# Editing a minibinder against adenosylcobinamide kinase

The target was adenosylcobinamide kinase, an enzyme of coenzyme B12 biosynthesis.

Target sequence: MRRIILITGGARSGKSTYAEKLALSLSPNPVYLATARIWDEEFRKRVIHHQERRGPEWTNIEEDKELSRHSLSGRTVLIDCITLWCTNFFFDLDADTDRSLAAAKAEFDRFTAQDATFIFVTNEIGMGGTSENEIQRKFTDMQGWMNQYVASRADEVILMVSGIATKIKCE

Starting 68-residue binder: MDKELFESIEESFEEAKKSEEKNFSKFFYIINYLLHILDDYDEPLTEEEEELYKKIIERKKKVMKKSQ

Predicted structure:
């Protein structure tokens, strides 16, 4: 049965640790889907080394945009993270907020049509005020609206504050 | 964190700084990735690691201010 969980929080909120523990509680072999874009081989080595520290229980996938190309029915999938995933669309589409958001929404819908448990991690941004930089402001808008879209489709939304998990949406 | 990962973060930060003017999207990608790693690292950061984290944040803020 399909289940969508969104975990959000600020820096040092414990959201990553919480998401990993949640995935392991739901599956003995969860999938870690890294959305960071790999620019060269040295950068890729750093990403792979970081992933290996997570342990052998995890199946690791690197995918910077097209999540739906991966057949994950029946799996528990931790998508780390919406922020980096949005960055990939944003700059590929010349920092056009509307086009980037539309593309990300379409891909989210295709991906989450699968019968799986999806755990999305995102940052709670915009709480610190507005940026004076136009590009940062446009990106903040894209991510904020994408977070709202994901939350609207999620079965649960969990806010992490200082290591404490609070369900702010549940079914 | 292990020394190899910490050194990789330092090297990536230097690469990002070299990219600021010539390849802004590369700067943005690298900085956001480094902050992603450091924002919620699964162990408390040491004093040295915290110093690097603060430098990355400060550099991001400085570069983003220049486009005002």
């Amino acid at each position: 049965m399909r289940r969508i969980i969104l975990i959000t929080g600020g820096a040092r909120s414990g959201k990553s640790t919480y998401a990993e523990k949640l995935a392991l509680s739901l599956s003995p072999n969860p999938v870690y889907l890294a959305t960071a874009r790999i620019w060269d081989e040295e950068f890729r080595k750093r990403v792979i080394h970081h992933q290996e520290r997570r342990g052998p229980e995890w199946t690791n996938i690197e995918e910077d945009k097209e999540l739906s190309r991966h057949s994950l029915s029946g799996r528990t999938v931790l998508i780390d993270c919406i922020t980096l995933w949005c960055t990939n669309f944003f700059f590929d589409l010349d920092a056009d907020t509307d086009r980037s958001l539309a593309a990300a929404k379409a891909e989210f819908d295709r991906f989450t049509a699968q019968d799986a448990t999806f755990i999305f991690v995102t940052n709670e941004i915009g709480m610190g005020g507005t940026s004076e930089n136009e590009i940062q402001r446009k990106f903040t808008d894209m991510q904020g609206w994408m977070n709202q879209y994901v939350a609207s489709r999620a079965d649960e939304v969990i806010l992490m504050v200082s290591g404490i998990a609070t369900k702010i949406k549940c079914e | 964190m292990d020394k190899e990962l910490f050194e990789s973060i330092e090297e990536s930060f230097e690469e990002a700084k070299k990219s600021e003017e010539k390849n802004f999207s590369k700067f943005f990608y690298i900085i956001n990735y480094l902050l992603h790693i450091l924002d919620d690292y699964d162990e408390p950061l040491t004093e040295e690691e915290e110093e690097l984290y603060k430098k990355i944040i400060e550099r991001k803020k400085k570069v983003m201010k220049k486009s005002q």

The target's site combined a polar stretch from Ala11 to Ser16, a helix bearing Phe43, Arg46 and His50, and a largely hydrophobic surface around Leu84, Phe91 and Phe139. The second of the binder's three helices supplied much of the interface. All structures and binding effects here were predicted and may be mistaken. Each mutant was made from the incumbent, the best design so far.

## 1. Leucine 45 to alanine

Predicted affinity went down when leucine 45 became alanine. This loop position moved closer to target Arg12, but binder His36 lost target Leu84, and binder Asp40 lost its hydrogen bond to target Ser16. Leucine may have supported the loop's shape.

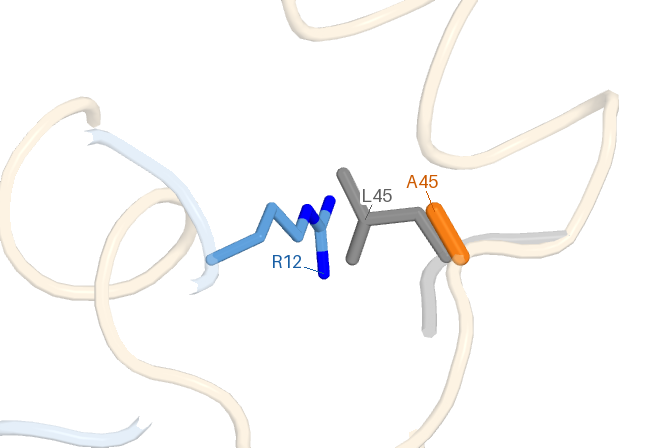
Leucine 45 to alanine, overlaid near target Arg12, with the old side chain gray, the new orange and target residues blue. Only one of the repeated predictions is pictured each time, with dashes for its possible hydrogen bonds; the text counts only contacts that most of the models share.

## 2. Serine 12 to glutamine

With serine 12 changed to glutamine, binding was expected to be stronger than the incumbent's. This first-helix position exchanged a hydrogen bond to target Arg46 for contact with target Phe43, probably helped by glutamine's longer reach. The edit was kept.

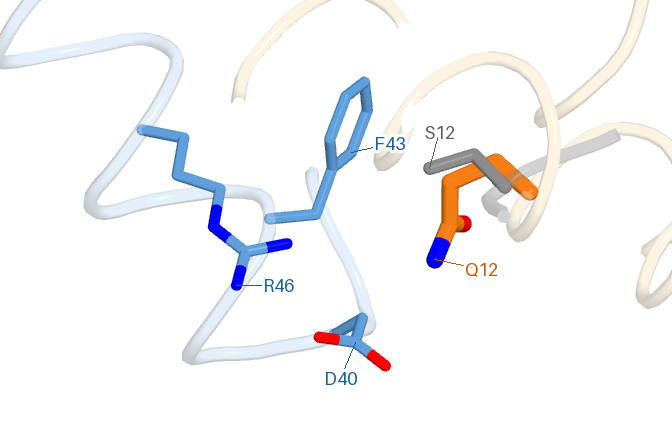
Serine 12 to glutamine, with target Asp40, Phe43 and Arg46.

## 3. Aspartate 2 to tryptophan, serine 8 to aspartate, glutamine 68 to tyrosine

Together, these edits appeared highly detrimental to predicted binding. Binder Ser8 had touched target Phe43 and hydrogen-bonded to Arg46, while positions 2 and 68 lay by target Arg53 and Asn133, respectively. The mutant could not be placed reliably, leaving the cause unresolved.

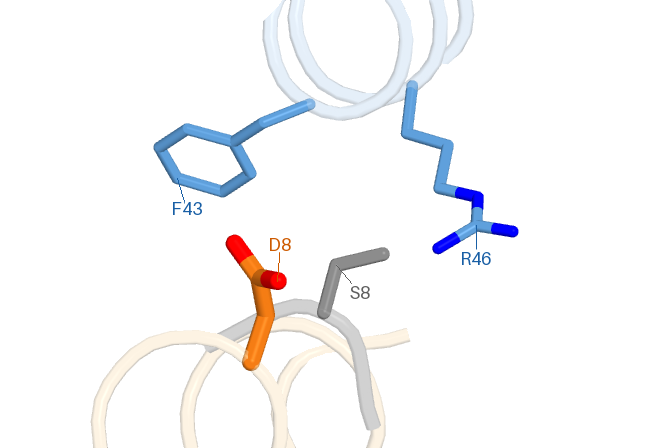
Serine 8 to aspartate, overlaid on the earlier pose, with target Phe43 and Arg46.

## 4. Aspartate 40 to asparagine

Introducing asparagine at binder position 40 left modelled binding about the same. The loop aspartate had hydrogen-bonded to the backbone of target Ser13, Gly14 and Lys15. Asparagine bonded to Lys15 and Ser16, suggesting that a neutral amide could serve too. The incumbent stayed.

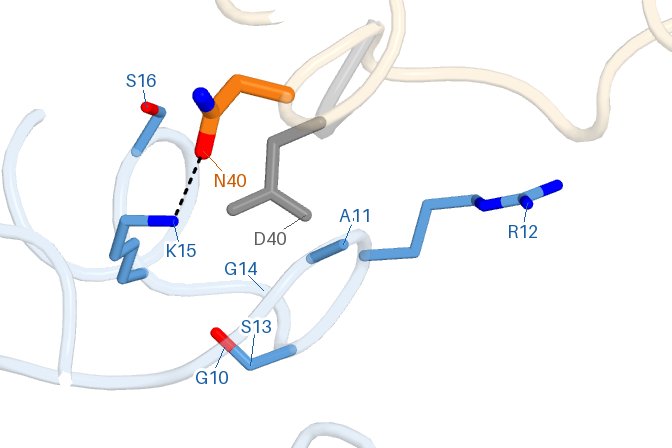
Aspartate 40 to asparagine, with target Gly10 through Ser16.

## 5. Tyrosine 29 to glutamine

Changing tyrosine 29 to glutamine reinforced the predicted interaction. This second-helix position gave up target Arg37 and Trp39, kept Phe91, and gained hydrogen bonds to the Thr87 and Asn88 side chains. An amide, both donor and acceptor, plausibly suited that polar pair better than a bulky ring. The edit was kept.

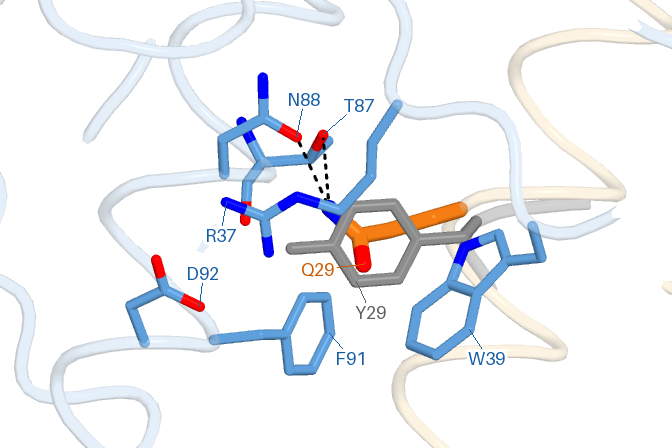
Tyrosine 29 to glutamine, with target Arg37, Trp39, Thr87, Asn88 and Phe91.

## 6. Methionine 64 to leucine

Predicted affinity stayed about level when methionine 64 became leucine. Both third-helix residues touched target Asn133 and hydrogen-bonded to it through their backbone, which needs no particular side chain. The incumbent stayed.

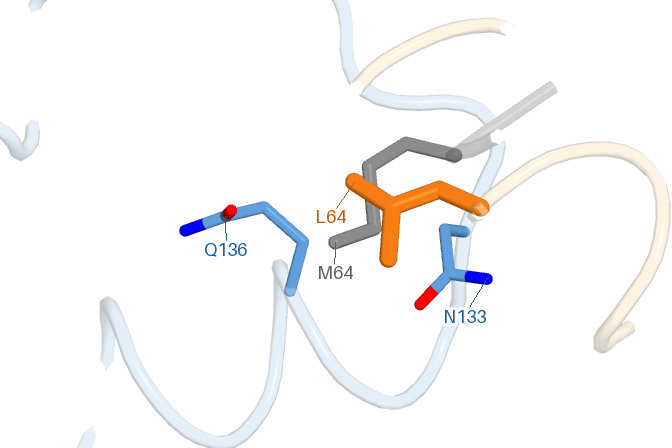
Methionine 64 to leucine, with target Asn133 and Gln136.

## 7. Glutamine 68 to glycine

With glutamine 68 changed to glycine, expected binding was on par with the incumbent's. Neither terminal residue held a lasting target contact in this comparison, and glutamine remained.

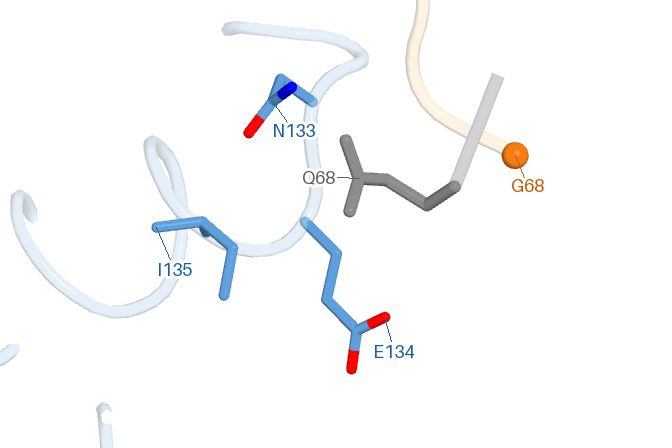
Glutamine 68 to glycine, with target Asn133, Glu134 and Ile135.

## 8. Tyrosine 33 to proline

Tyrosine 33 to proline appeared detrimental to computed binding. The ring had rested against target Ala36, Ile38, Phe43, Val47 and Leu84, whereas proline reached only Ala36 and Leu84. Lacking a backbone amide hydrogen, proline may also have distorted the second helix.

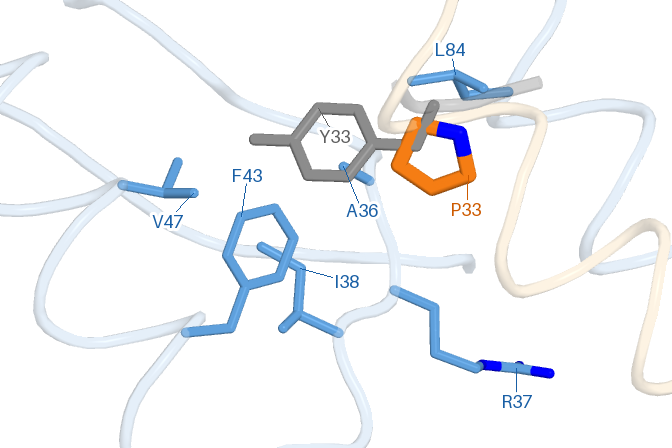
Tyrosine 33 to proline, with target Ala36, Ile38, Phe43, Val47 and Leu84.

## 9. Leucine 34 to phenylalanine

Introducing phenylalanine for leucine 34 sharply lowered predicted binding. This second-helix position lost target Phe43, while binder Tyr41 and Tyr53 lost target His50 and Arg12, respectively. The larger, rigid ring may have disturbed how the helices sat.

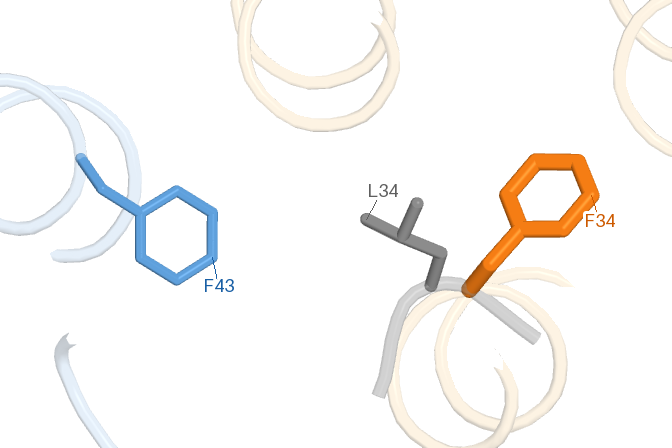
Leucine 34 to phenylalanine, with target Phe43.

## 10. Tyrosine 41 to isoleucine

After tyrosine 41 became isoleucine, the modelled interaction was about as strong. This loop position left target His50 and only grazed Arg12. Binder Glu50 lost its salt bridge to Arg12, but new hydrogen bonds from binder Leu38 and Asp42 to target Arg12 and Thr17 perhaps compensated. The incumbent stayed.

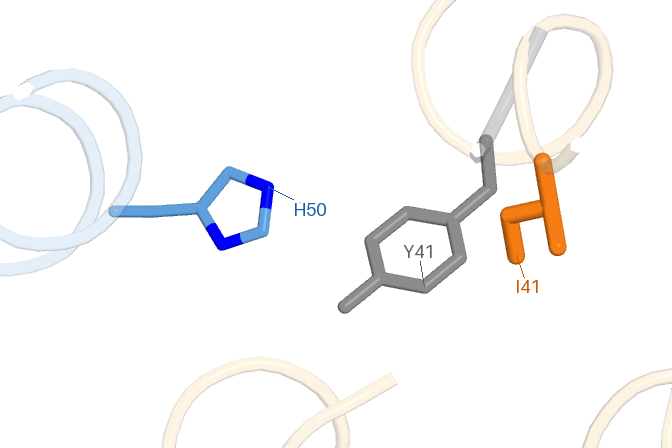
Tyrosine 41 to isoleucine, with target His50.

## 11. Asparagine 23 to methionine, tyrosine 33 to threonine, tyrosine 53 to arginine

Predicted affinity fell steeply with these edits, and no dependable bound arrangement emerged. Binder Asn23 had only brushed target Trp39, but Tyr33 had covered a broad hydrophobic patch, and Tyr53 had leaned against target Arg12. Losing both rings and placing a positive charge near arginine were plausible causes, though neither was isolated.

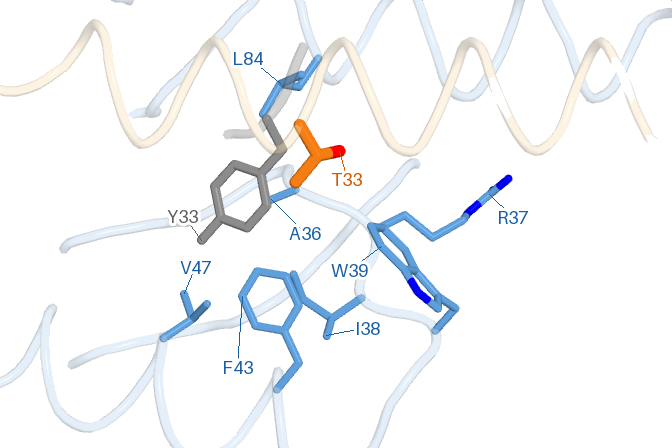
Tyrosine 33 to threonine, with target Ala36, Ile38, Phe43, Val47 and Leu84.

## 12. Glutamine 12 to tyrosine, lysine 26 to isoleucine, methionine 64 to threonine

For this mutant, binding was expected to be far weaker than the incumbent's. Positions 12 and 64 kept their partners, but position 26, on the second helix, lost target Trp39. Binder Gln29 also lost a hydrogen bond to target Thr87. Isoleucine may have lacked lysine's reach, although no single edit could be blamed.

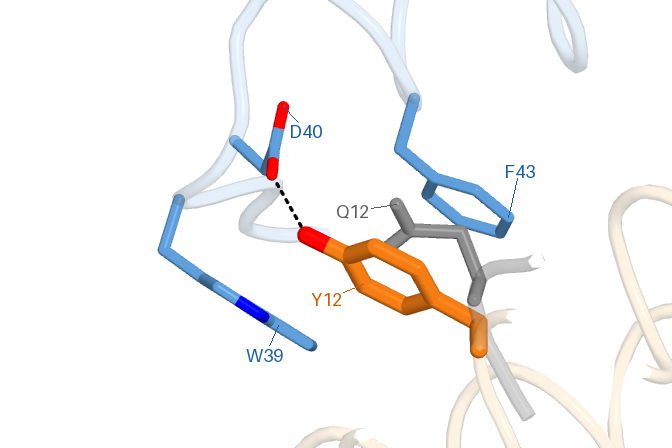
Glutamine 12 to tyrosine, with target Trp39, Asp40 and Phe43.

## 13. Leucine 5 to phenylalanine, asparagine 32 to methionine, methionine 64 to leucine

Together, these edits appeared beneficial to predicted binding. On the first helix, position 5 traded target Arg46 for His49 and kept His50. Binder Met32 lightly touched target Thr83, Leu84, Thr87 and Phe139, where asparagine had grazed only Leu84, and binder Leu64 added target Gln136.

Ring contacts with the histidines and wider nonpolar coverage may have helped. Leu64 alone had been neutral, which pointed toward the other edits or the combination. All three were kept.

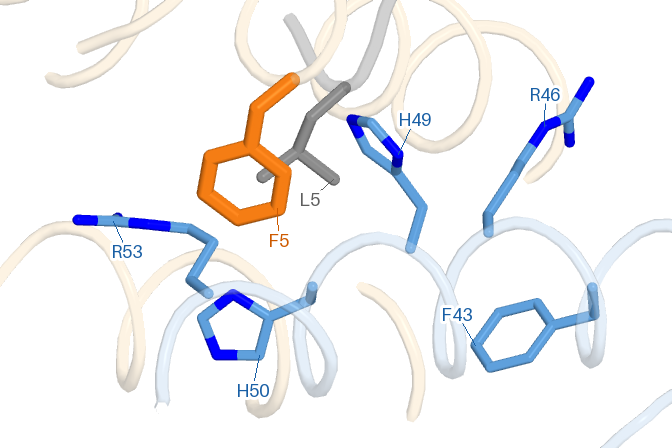
Leucine 5 to phenylalanine, with target Arg46, His49 and His50.

## 14. Serine 25 to alanine

Introducing alanine for serine 25 greatly lowered computed binding. Both second-helix residues touched target Phe91, so the local contacts did not explain the drop. Farther away, binder Asp40 lost hydrogen bonds to target Gly14 and Lys15, possibly reflecting a shifted binder.

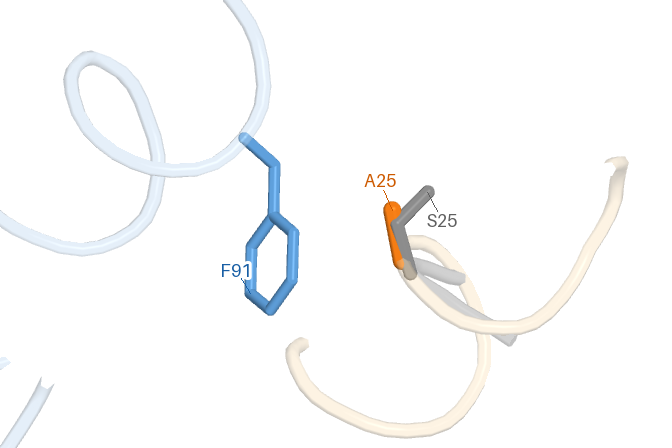
Serine 25 to alanine, with target Phe91.

## 15. Aspartate 39 to alanine

Changing aspartate 39 to alanine severely undermined the predicted interaction, leaving no trustworthy placement. At the second helix's end, aspartate had touched target Ala11 and formed a backbone-to-backbone hydrogen bond with Arg12. Alanine has the same backbone, so the side chain's shape or charge presumably mattered.

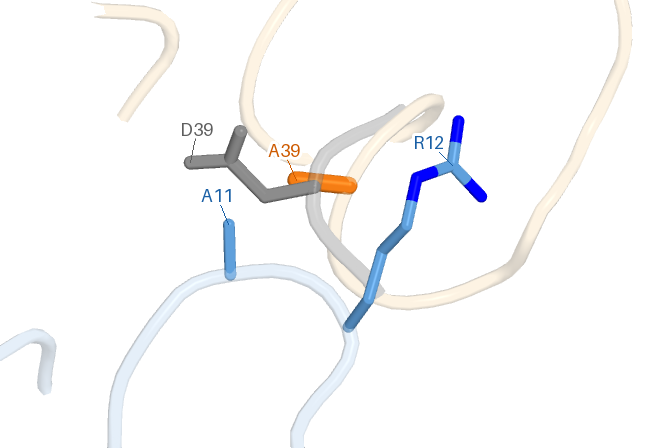
Aspartate 39 to alanine, with target Ala11 and Arg12.

## 16. Isoleucine 30 to leucine, aspartate 42 to tyrosine, leucine 45 to glutamate

Predicted affinity dropped sharply with these edits. Position 30 kept target Trp39 and Phe43. In the loop, position 42 shifted its glancing contact from target Thr17 to His50 and Arg53, and position 45 lost Arg12. As with the earlier alanine, removing Leu45 may have unsettled the loop, but the edits' effects were inseparable.

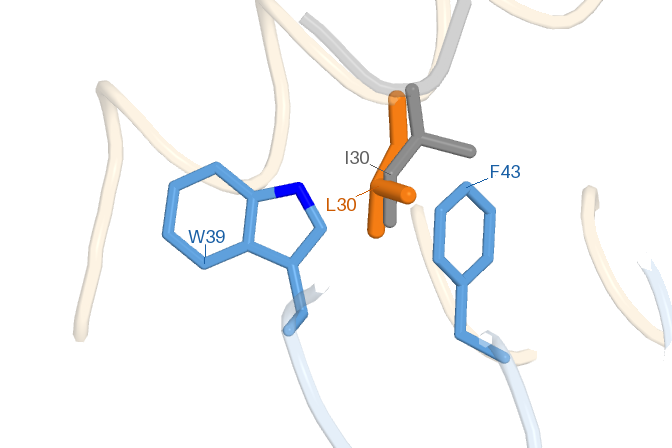
Isoleucine 30 to leucine, with target Trp39 and Phe43.

## 17. Aspartate 40 to asparagine

With aspartate 40 changed to asparagine in this newer background, expected binding again roughly matched the incumbent's. Hydrogen bonds to the target backbone from Ser13 to Ser16 gave way to apparently comparable ones with Lys15 and Ser16. Aspartate remained.

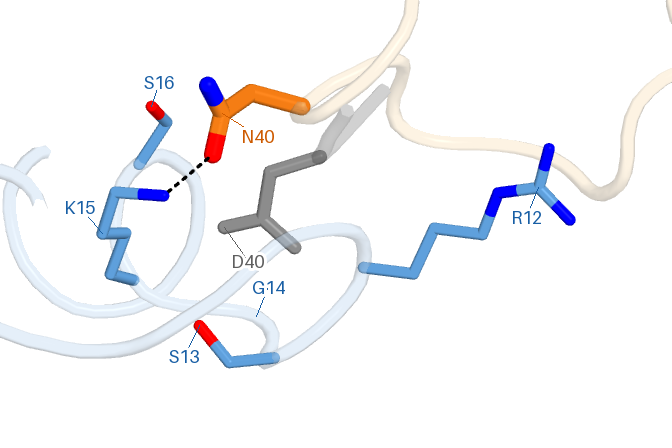
Aspartate 40 to asparagine, with target Arg12 through Ser16.

## What this target wanted

The best design came from mutant 13 and was predicted to bind far better than the start. It carried leucine 5 to phenylalanine, serine 12 to glutamine, tyrosine 29 to glutamine, asparagine 32 to methionine and methionine 64 to leucine.

Final sequence: MDKEFFESIEEQFEEAKKSEEKNFSKFFQIIMYLLHILDDYDEPLTEEEEELYKKIIERKKKVLKKSQ

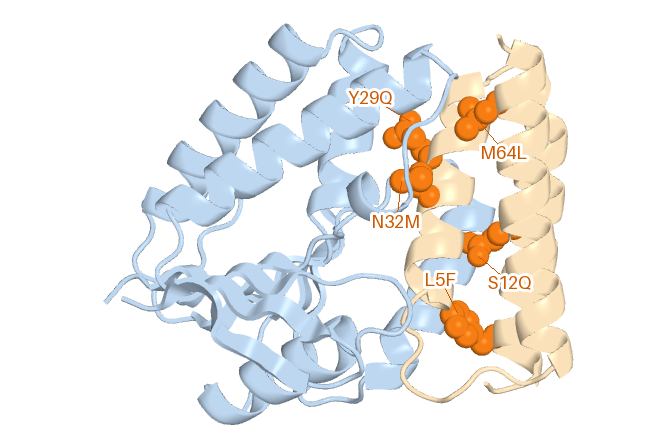
The final complex, with the target pale blue, the binder pale orange and side chains differing from the start as orange spheres.

The predictions favored a second helix that matched the mixed surface beneath it: an amide at 29 for target Thr87 and Asn88, and an aromatic ring at 33 for target Ala36, Phe43 and Leu84. Binder Phe24, Phe28 and His36 also lined the interface but were never varied. Beside the target's Ala11 to Ser16 stretch, the models preferred aspartate at binder position 39 and accepted either aspartate or asparagine at 40. They also favored glutamine at 12 and, as a group, hydrophobic Phe5, Met32 and Leu64.

Binder positions 41, 64 and 68 tolerated the single edits tried. The predictions argued against proline at 33, phenylalanine at 34, and alanine at 25, 39 or 45, even where the original side chain made little contact with the target.